A glutamate on one of the target's helices marked this site, with nonpolar side chains beside it and a strand close by. The target was a RelE/ParE family toxin from a type II toxin-antitoxin system of Cytophagia, and the binder was an antibody Fv.

Target: MNSYQVVILKEAAVDLESSIDWYEQQKIGLGLNFLLEFEGIADWLGHNPFLCQESFLFIRKALFPNYPYSIFYAVDEIGFRAEIIAVLHQRINPDEIKKRINFL

Starting Fv: VH: EVQLVESGGGLVQPGGSLRLSCAASGFTFSNYYMHWVRQAPGKGLEWVASILSGRGSISYADSVKGRFTISADTSKNTAYLQMNSLRAEDTAVYYCARELGELTGYGQFAYWGQGTLVTVSS VL: DIQMTQSPSSLSASVGDRVTITCRASQSSYISFAWYQQKPGKAPKLLIYSFRKLQSGVPSRFSGSRSGTDFTLTISSLQPEDFATYYCQQARGYPYTFGQGTKVEIK

The predicted pose of the binder on its target:
């Protein structure tokens, strides 16, 4: 099967912007490096949507190589999408992800 | 080719209702946030509402909350804006828009319809 | 809400001039920032996205840059078809907000 379309959800886009802004405040250019890593991981996820291990409730977790952050995503096999739900620091309580996916 | 076509605009009295439609083609409708952006005559642009039909994610501008309802019918590739309790300040050209397909293209509108005029006047 | 203050409100310039339009965000700068061109009676057209990236089909005389909370659209050599109103827009989150517009008139 071919590459999946990577879609970033609104909450994850806010996460990404906040993380980039925070790193840029620490050192000029660090936010850009964070963004470049995010983009590389997302491209990889589009070609390898199932290689990351499921964390819970069909949510998969991909690690940043050089930042203490993770990308949380779900795969829609019918729609050929990898949906990025969150971009969070590793110290964030895992329950934050549960709040976003509206457990029923 | 991505195409967006708005319809449903017209003249309506204050307190009245209209339903706008945005017929979409050329892309997988459920994969993209669809947006309504309006422009009062001679004025700037104002974001109104957004929907991601695949997840049912919806947001509104404060100026329209409680009066406008955005919805979508994925089987028809169509977004809707139900506008109730219309006021004179709602007079505008209403555009539907789709954001860029790039990963960091969220909220940045690459594709626009032609617009449909809503006039709220006695 | 992030307020966008765009300057100038209007300007007149000659064909061939370098034109600069500035937009200041009321809060921290972001990567998701766009510039649009709009001609009378037409829908807006995306020029620049992610503050610096040129949209497909847009001439290379258009460029975007950022310094802190200040975003700049530059037209390196103004052409007759560049007569239009220009809007900046932030897209960090809802509500998405636009600048009030800059009308560019060709002398």
């Amino acid at each position: 099967m071919n590459s999946y379309q990577v879609v970033i959800l609104k909450e994850a886009a806010v996460d990404l912007e906040s993380s980039i802004d925070w790193y840029e405040q620490q050192k000029i250019g660090l936010g850009l490096n964070f963004l470049l890593e995010f983009e590389g991981i997302a491209d990889w996820l589009g070609h390898n949507p199932f290689l990351c291990q499921e964390s819970f409730l069909f949510i998969r977790k991909a690690l940043f190589p050089n930042y203490p952050y993770s990308i949380f995503y779900a795969v829609d096999e019918i729609g050929f999408r990898a949906e990025i739900i969150a971009v969070l620091h590793q110290r964030i309580n895992p329950d934050e992800i549960k709040k976003r996916i509206n457990f029923l | 080719e991505v195409q967006l076509v708005e319809s449903g605009g017209g003249l309506v009295q204050p307190g009245g209702s209209l339903r706008l439609s945005c017929a979409a083609s050329g892309f997988t409708f459920s994969n993209y946030y669809m947006h309504w952006v309006r422009q009062a005559p001679g004025k700037g642009l104002e974001w109104v509402a957004s929907i991601l039909s695949g997840r049912g994610s919806i947001s509104y501008a404060d100026s329209v909350k409680g009066r406008f309802t955005i919805s979508a019918d994925t089987s028809k590739n169509t977004a809707y804006l139900q506008m109730n309790s219309l006021r004179a300040e709602d007079t505008a050209v209403y555009y539907c828009a789709r954001e860029l397909g790039e990963l960091t293209g969220y909220g940045q509108f690459a594709y626009w319809g032609q617009g449909t005029l809503v006039t709220v006047s006695s | 809400d992030i307020q966008m203050t765009q300057s100038p409100s209007s300007l007149s310039a000659s064909v061939g001039d370098r034109v600069t339009i500035t937009c200041r965000a009321s809060q921290s700068s972001y990567i998701s920032f766009a510039w649009y061109q709009q001609k009378p009676g037409k829908a807006p057209k995306l020029l620049i996205y992610s503050f610096r990236k040129l949209q497909s089909g847009v001439p290379s005389r258009f460029s975007g840059s950022r310094s802190g909370t200040d975003f700049t659209l530059t037209i390196s050599s103004l052409q007759p078809e560049d007569f239009a109103t220009y809007y900046c827009q932030q897209a960090r989150g809802y509500p998405y907000t636009f600048g009030q517009g800059t009308k560019v008139e060709i002398k």

All structures and outcomes here were computed by a model, with no experimental check. Numbering is sequential along each chain. Antibody residues are marked heavy or light, and unmarked residues belong to the target. Each trial edited the best design so far, called the template.

Trial 1 was heavy N31E + heavy Y106I + light I31H. The asparagine had hydrogen-bonded to Q5 and R81, and the CDR-H3 tyrosine had lain against I8 and A13 while bonding to E17. The isoleucine had touched I20 and L35, its backbone bonding to E17. Computed binding fell sharply. No reliable pose remained, perhaps because polar and nonpolar contacts were disturbed together.

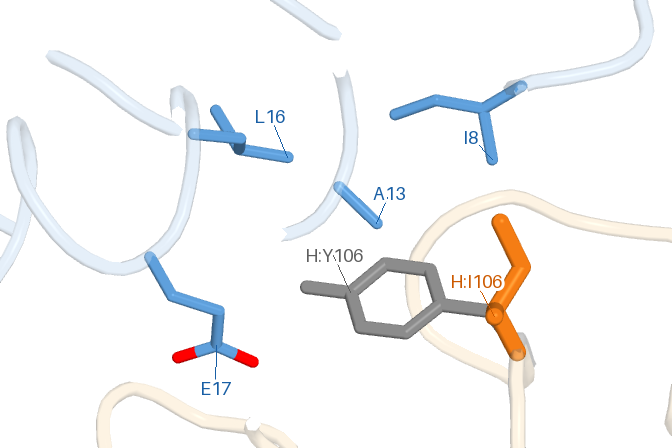
Heavy Y106I overlaid on the earlier pose near I8, A13 and E17, with old side chains gray, new ones orange and target residues blue. Each close-up shows one of several predicted models, with close polar atoms joined by dashes; the text counts only contacts that most of the models share.

Trial 2 tried heavy R55A + light I31V + light G93W. The arginine had touched L9 and formed a salt bridge with E83, the isoleucine had covered I20 and L35, and the glycine had grazed V14. The set was predicted to be harmful. Tryptophan settled against V14, but alanine could not pair with E83 and the shorter valine missed L35, losses that probably outweighed the gain.

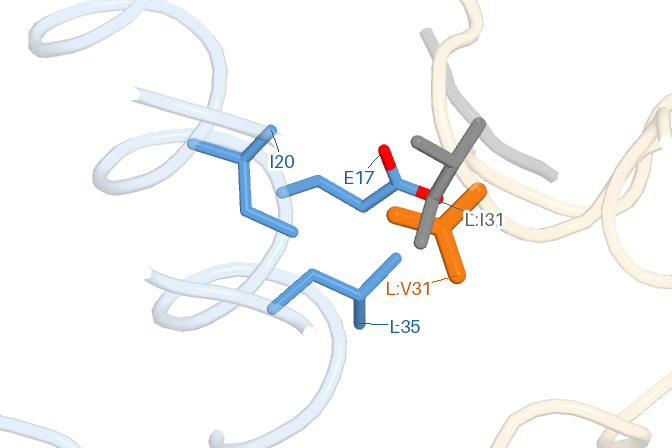
Light I31V with E17, I20 and L35.

Trial 3 combined heavy L103F + light I31F + light Y94D. The leucine had sat among V6, I8, F38 and A42, the isoleucine on I20 and L35, and the tyrosine against K10. Computed binding went up, making this the template. In a shifted pose, light F31 reached I8, L16, E17 and L35, light D94 formed a salt bridge with K10, and heavy F103 lay against R81. Broader nonpolar coverage and the new charge pair were both plausible contributors.

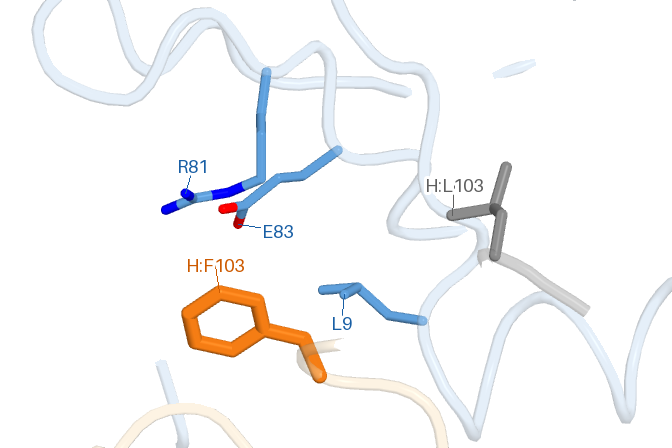
Heavy L103F near L9, R81 and E83, with the old binder overlaid on the new pose.

Trial 4 was heavy F103D + heavy Y106W + light S29R. The phenylalanine had rested on R81, the tyrosine had contacted I8 and A13 and now bonded to the I8 backbone, and the serine had skimmed E17. This was predicted to destabilize the complex severely. The model found no dependable pose, so the seemingly attractive pairings of aspartate with R81 and arginine with E17 went unsupported.

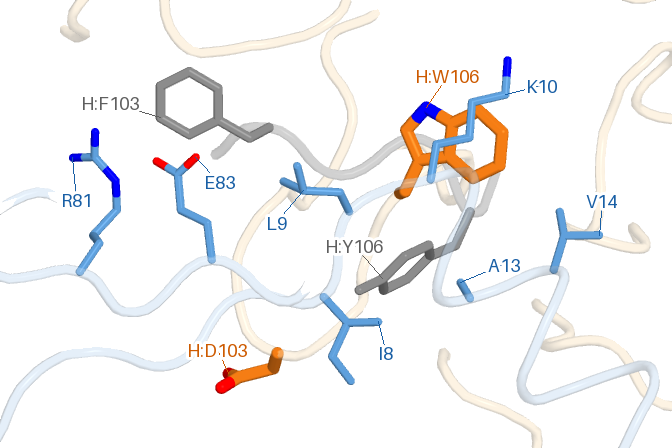
Heavy Y106W + heavy F103D overlaid on the earlier pose near I8, A13 and R81.

Trial 5 changed three rings with heavy Y106H + light Y30H + light F31Y. The heavy tyrosine had covered I8 and A13, while the CDR-L1 pair had shared L35 and made backbone bonds to E17. Computed binding dropped steeply, leaving no trustworthy pose. Each edit made a ring more polar, which may have suited these greasy surfaces poorly.

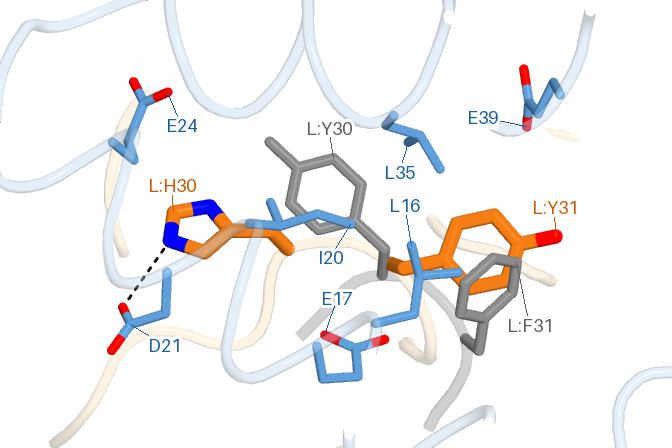
Light F31Y + light Y30H with L16, E17, I20 and L35.

In trial 6, heavy Y33I + heavy R55K + heavy Y106F replaced a ring against K10, the partner of E83, and the tyrosine bonded to the I8 backbone. The prediction was strongly harmful, with the pose unresolved. Even conservative swaps remove chemistry: phenylalanine lacks the hydroxyl, and lysine offers fewer hydrogen bonds than arginine.

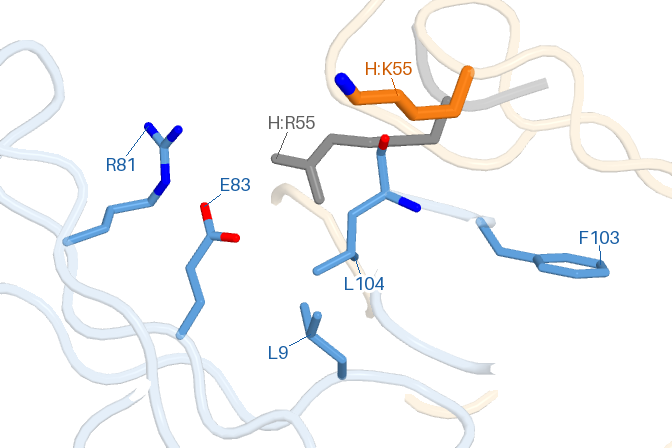
Heavy R55K overlaid on the earlier pose near R81, E83 and L104.

Trial 7 paired heavy Y106R + light Y96F, at the tyrosine on I8 and A13 and another that had hydrogen-bonded to K10. Computed binding went far down. The pose moved, arginine only brushed I8, and phenylalanine made no lasting contact. Losing both tyrosines' hydrogen bonds and the packing on A13 was the likely cost.

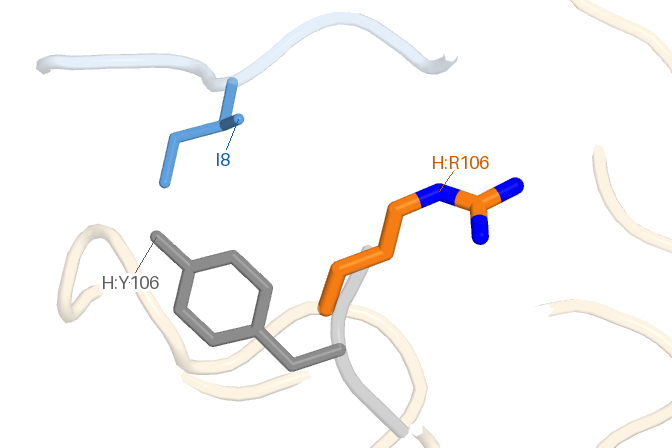
Heavy Y106R beside I8, with the old binder overlaid on the new pose.

Trial 8 was heavy Y106W + light S29A + light Y30V. The heavy tyrosine had met I8 and A13, the serine had hardly touched E17, and the light tyrosine had covered I20 and L35 with its backbone bonded to E17. The edits were predicted to destabilize the complex. In an altered pose, tryptophan held I8 and A13 and added L16, but valine only grazed E17. The missing CDR-L1 ring may have been the greater problem.

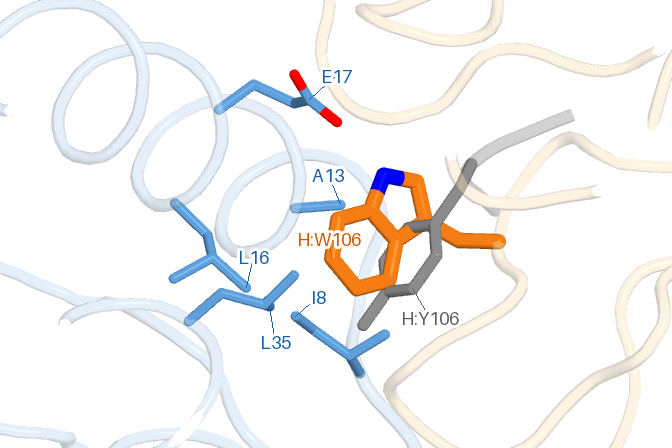
Heavy Y106W near I8, A13 and L16, with the old binder overlaid on the new pose.

Trial 9 used heavy R55Y + light F31I + light D94Y, replacing the partners of E83 and K10 and the ring spanning I8, L16 and L35. A large fall in computed binding followed, and no pose was convincing. Removing both salt bridges while shrinking a nonpolar contact probably left too little to orient the antibody.

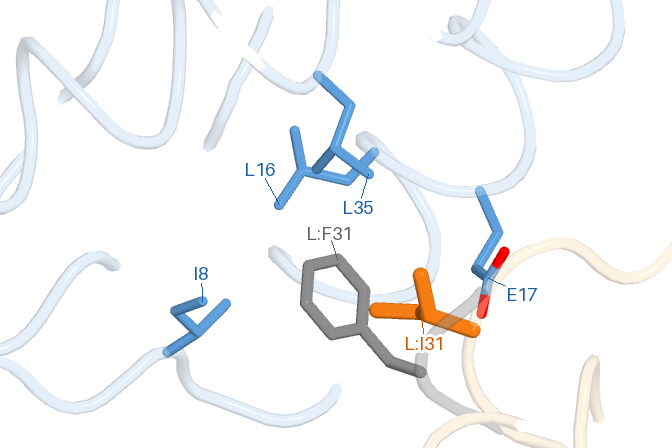
Light F31I overlaid on the earlier pose near I8, L16, E17 and L35.

Trial 10 was heavy R55N + light S28K. The arginine had paired with E83 and touched L104, though close to the like-charged R81, and the serine had skirted E17 and D21. The pair was predicted to be harmful. The pose shifted, asparagine lost the salt bridge, and lysine scarcely reached D21. Any relief of repulsion from R81 apparently failed to compensate.

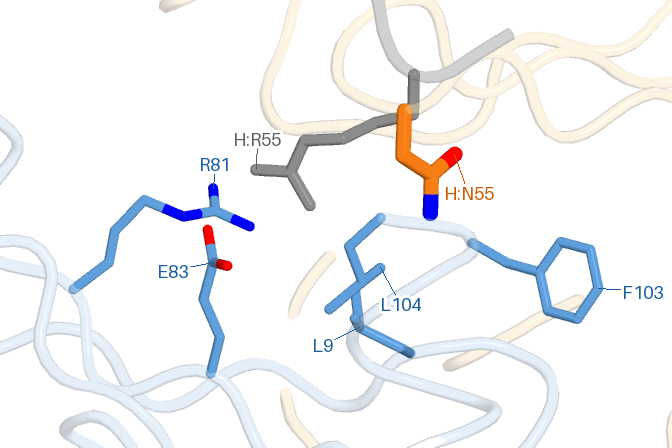
Heavy R55N with the target's R81, E83, F103 and L104.

Trial 11 made light S28Y + light S29R + light R92S. Both serines had been at the fringe of E17, while the CDR-L3 arginine had rested on E17 and paired with D21. Computed binding declined heavily, without a credible pose. Crowding in CDR-L1 or the lost arginine contacts could have been responsible.

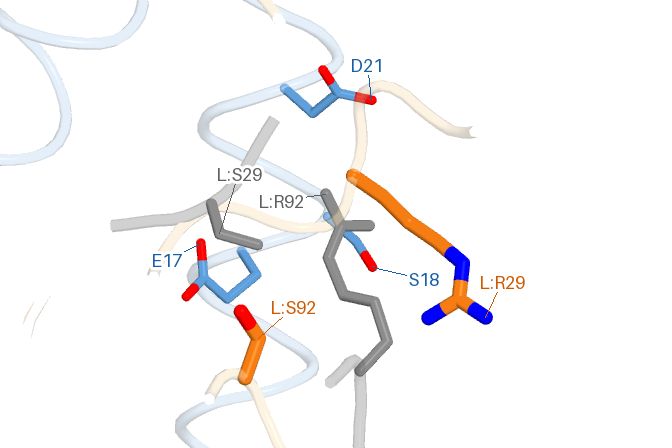
Light R92S + light S29R overlaid on the earlier pose near E17, S18 and D21.

Trial 12 introduced heavy Y106L + light Y30D + light S32A. The tyrosines had covered I8 and A13, and I20 and L35, respectively, and the serine's backbone had bonded to E17. The model predicted major destabilization and could not place the antibody reliably. Both rings were gone, and aspartate would probably have been unwelcome near E17 and E24.

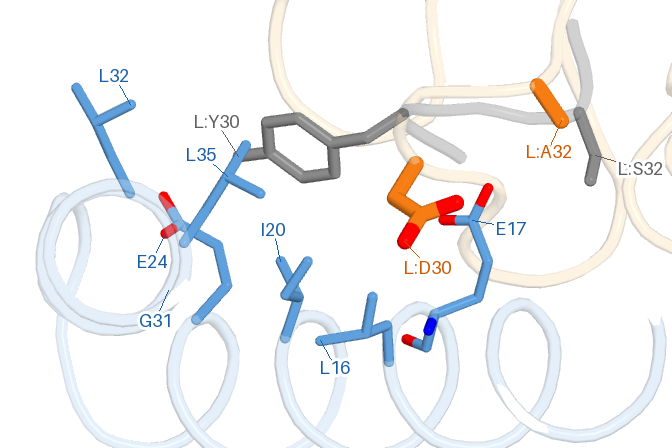
Light Y30D + light S32A overlaid on the earlier pose near E17, I20, E24 and L35.

Trial 13 was heavy F103E + heavy T104I + light S28D, replacing the ring on R81 and residues that had brushed I8 and the acidic pair E17 and D21. These were predicted to be very harmful. No firm pose emerged, though adding carboxylates near an already acidic site was a plausible cause.

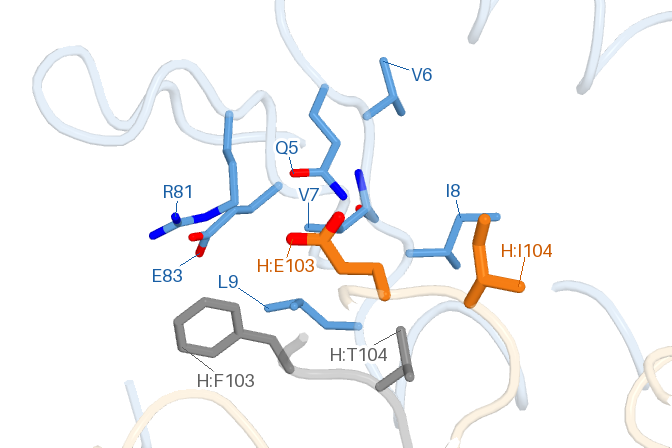
Heavy F103E + heavy T104I overlaid on the earlier pose near I8, R81 and E83.

Trial 14 combined heavy N31W + heavy T104S + light R92N. The asparagine had no persistent contact in this template, the threonine had grazed I8, and the arginine had touched E17 and paired with D21. The set was predicted to stabilize the complex and became the template. Heavy W31 lay on G79 and R81, light N92 stayed against E17, and heavy S104 made no regular contact. The pose shifted, taking heavy F103 from R81 into the pocket around V6, I8, F38 and A42. That extra burial may have repaid the lost salt bridge, though no edit could be credited alone.

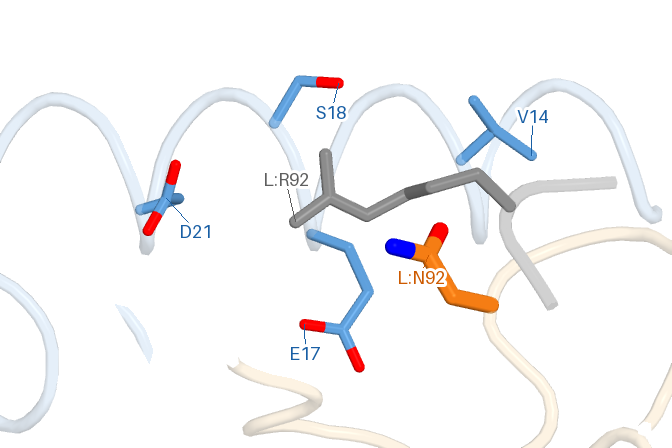
Light R92N with V14, E17, S18 and D21.

Trial 15 tried heavy F103K + light G93D. The phenylalanine had occupied that pocket, also touching V7, E39 and D43 and bonding backbone to backbone with V6. The glycine had skimmed K10 and V14. Computed binding plunged. Lysine kept the backbone bond but otherwise touched only A42 and D43, and aspartate found no steady partner. Vacating the nonpolar pocket was the likeliest explanation.

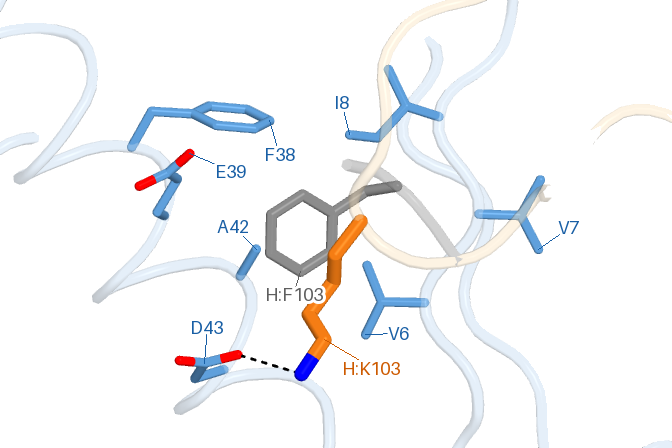
Heavy F103K with V6, I8, F38, A42 and D43.

Trial 16 was heavy F103W + light R52N, changing the same ring and a CDR-L2 arginine paired with E39. The pair was predicted to be helpful and was carried forward. Tryptophan kept the V6 backbone bond and most pocket contacts while extending to L16 and L35, and light F31 gave up I8 and F38 but gained A13. Light positions 52 and 53 both lost salt bridges to E39, so fuller occupation of the pocket seemed the probable benefit.

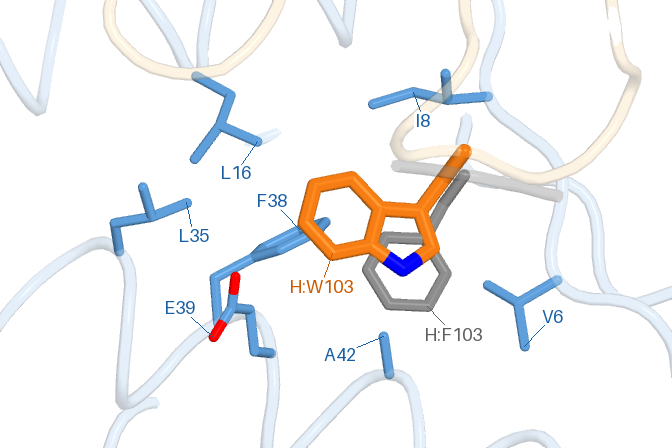
Heavy F103W with V6, I8, L16, L35 and F38.

Trial 17 made heavy W103L + light Y30H + light G93V. The tryptophan had filled the pocket, the tyrosine had touched I20, E24 and L32 and bonded to E17 and D21, and the glycine had brushed V14. Computed binding fell a long way, and the pose became uncertain. Shrinking both large aromatics presumably sacrificed too much packing.

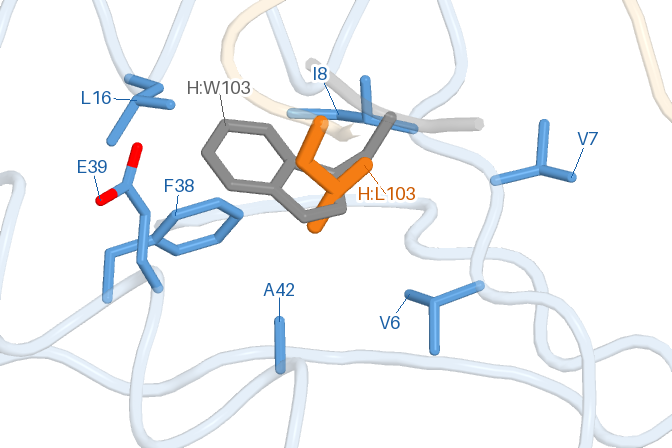
Heavy W103L with V6, I8, L16 and F38.

Trial 18 was light S28I + light S32R. The first serine had barely reached D21, and the second had bonded to E17 through backbone and side chain. The edits were predicted to be harmless but no real gain, so the template stood. Isoleucine made no stable contact. Arginine paired with E17 and bonded to the A13 backbone, but light Y30 and light F31 lost their backbone bonds to E17, suggesting an even trade.

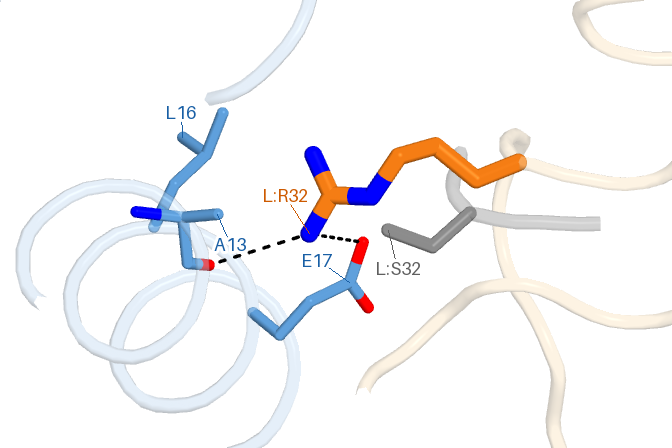
Light S32R with A13, L16 and E17.

The best design came from trial 16, with computed binding far above the start. It carried heavy N31W + L103W + T104S and light I31F + R52N + R92N + Y94D.

Final Fv: VH: EVQLVESGGGLVQPGGSLRLSCAASGFTFSWYYMHWVRQAPGKGLEWVASILSGRGSISYADSVKGRFTISADTSKNTAYLQMNSLRAEDTAVYYCARELGEWSGYGQFAYWGQGTLVTVSS VL: DIQMTQSPSSLSASVGDRVTITCRASQSSYFSFAWYQQKPGKAPKLLIYSFNKLQSGVPSRFSGSRSGTDFTLTISSLQPEDFATYYCQQANGDPYTFGQGTKVEIK

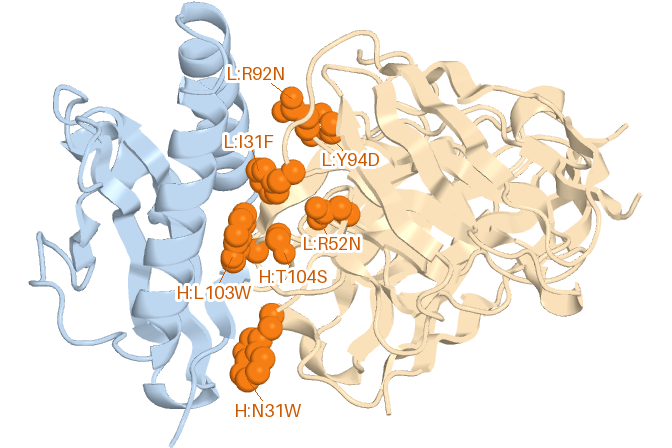
The final complex, with the target pale blue, the binder pale orange and side chains differing from the start as orange spheres.

The predictions favored a large aromatic at heavy 103, with tryptophan filling the pocket of V6, I8, L16, L35, F38 and A42. They favored tyrosine at light 30 and phenylalanine at light 31 against the helix, with backbone bonds from light 30 to 32 holding E17. Heavy Y106 covered I8 and A13, and every variant replacing it fared worse, though always alongside other edits. Around this core, the preferred design had arginine at heavy 55 for E83, aspartate at light 94 for K10, tyrosine at heavy 33 on L9 and K10, and tryptophan at heavy 31 over G79 and R81.

The predictions argued against charges at heavy 103, smaller or more polar replacements for the core rings, and acids in CDR-L1 facing the acidic helix. Salt bridges to D21 and E39 appeared expendable, and a new one to E17 brought no net predicted gain when backbone bonds were lost with it.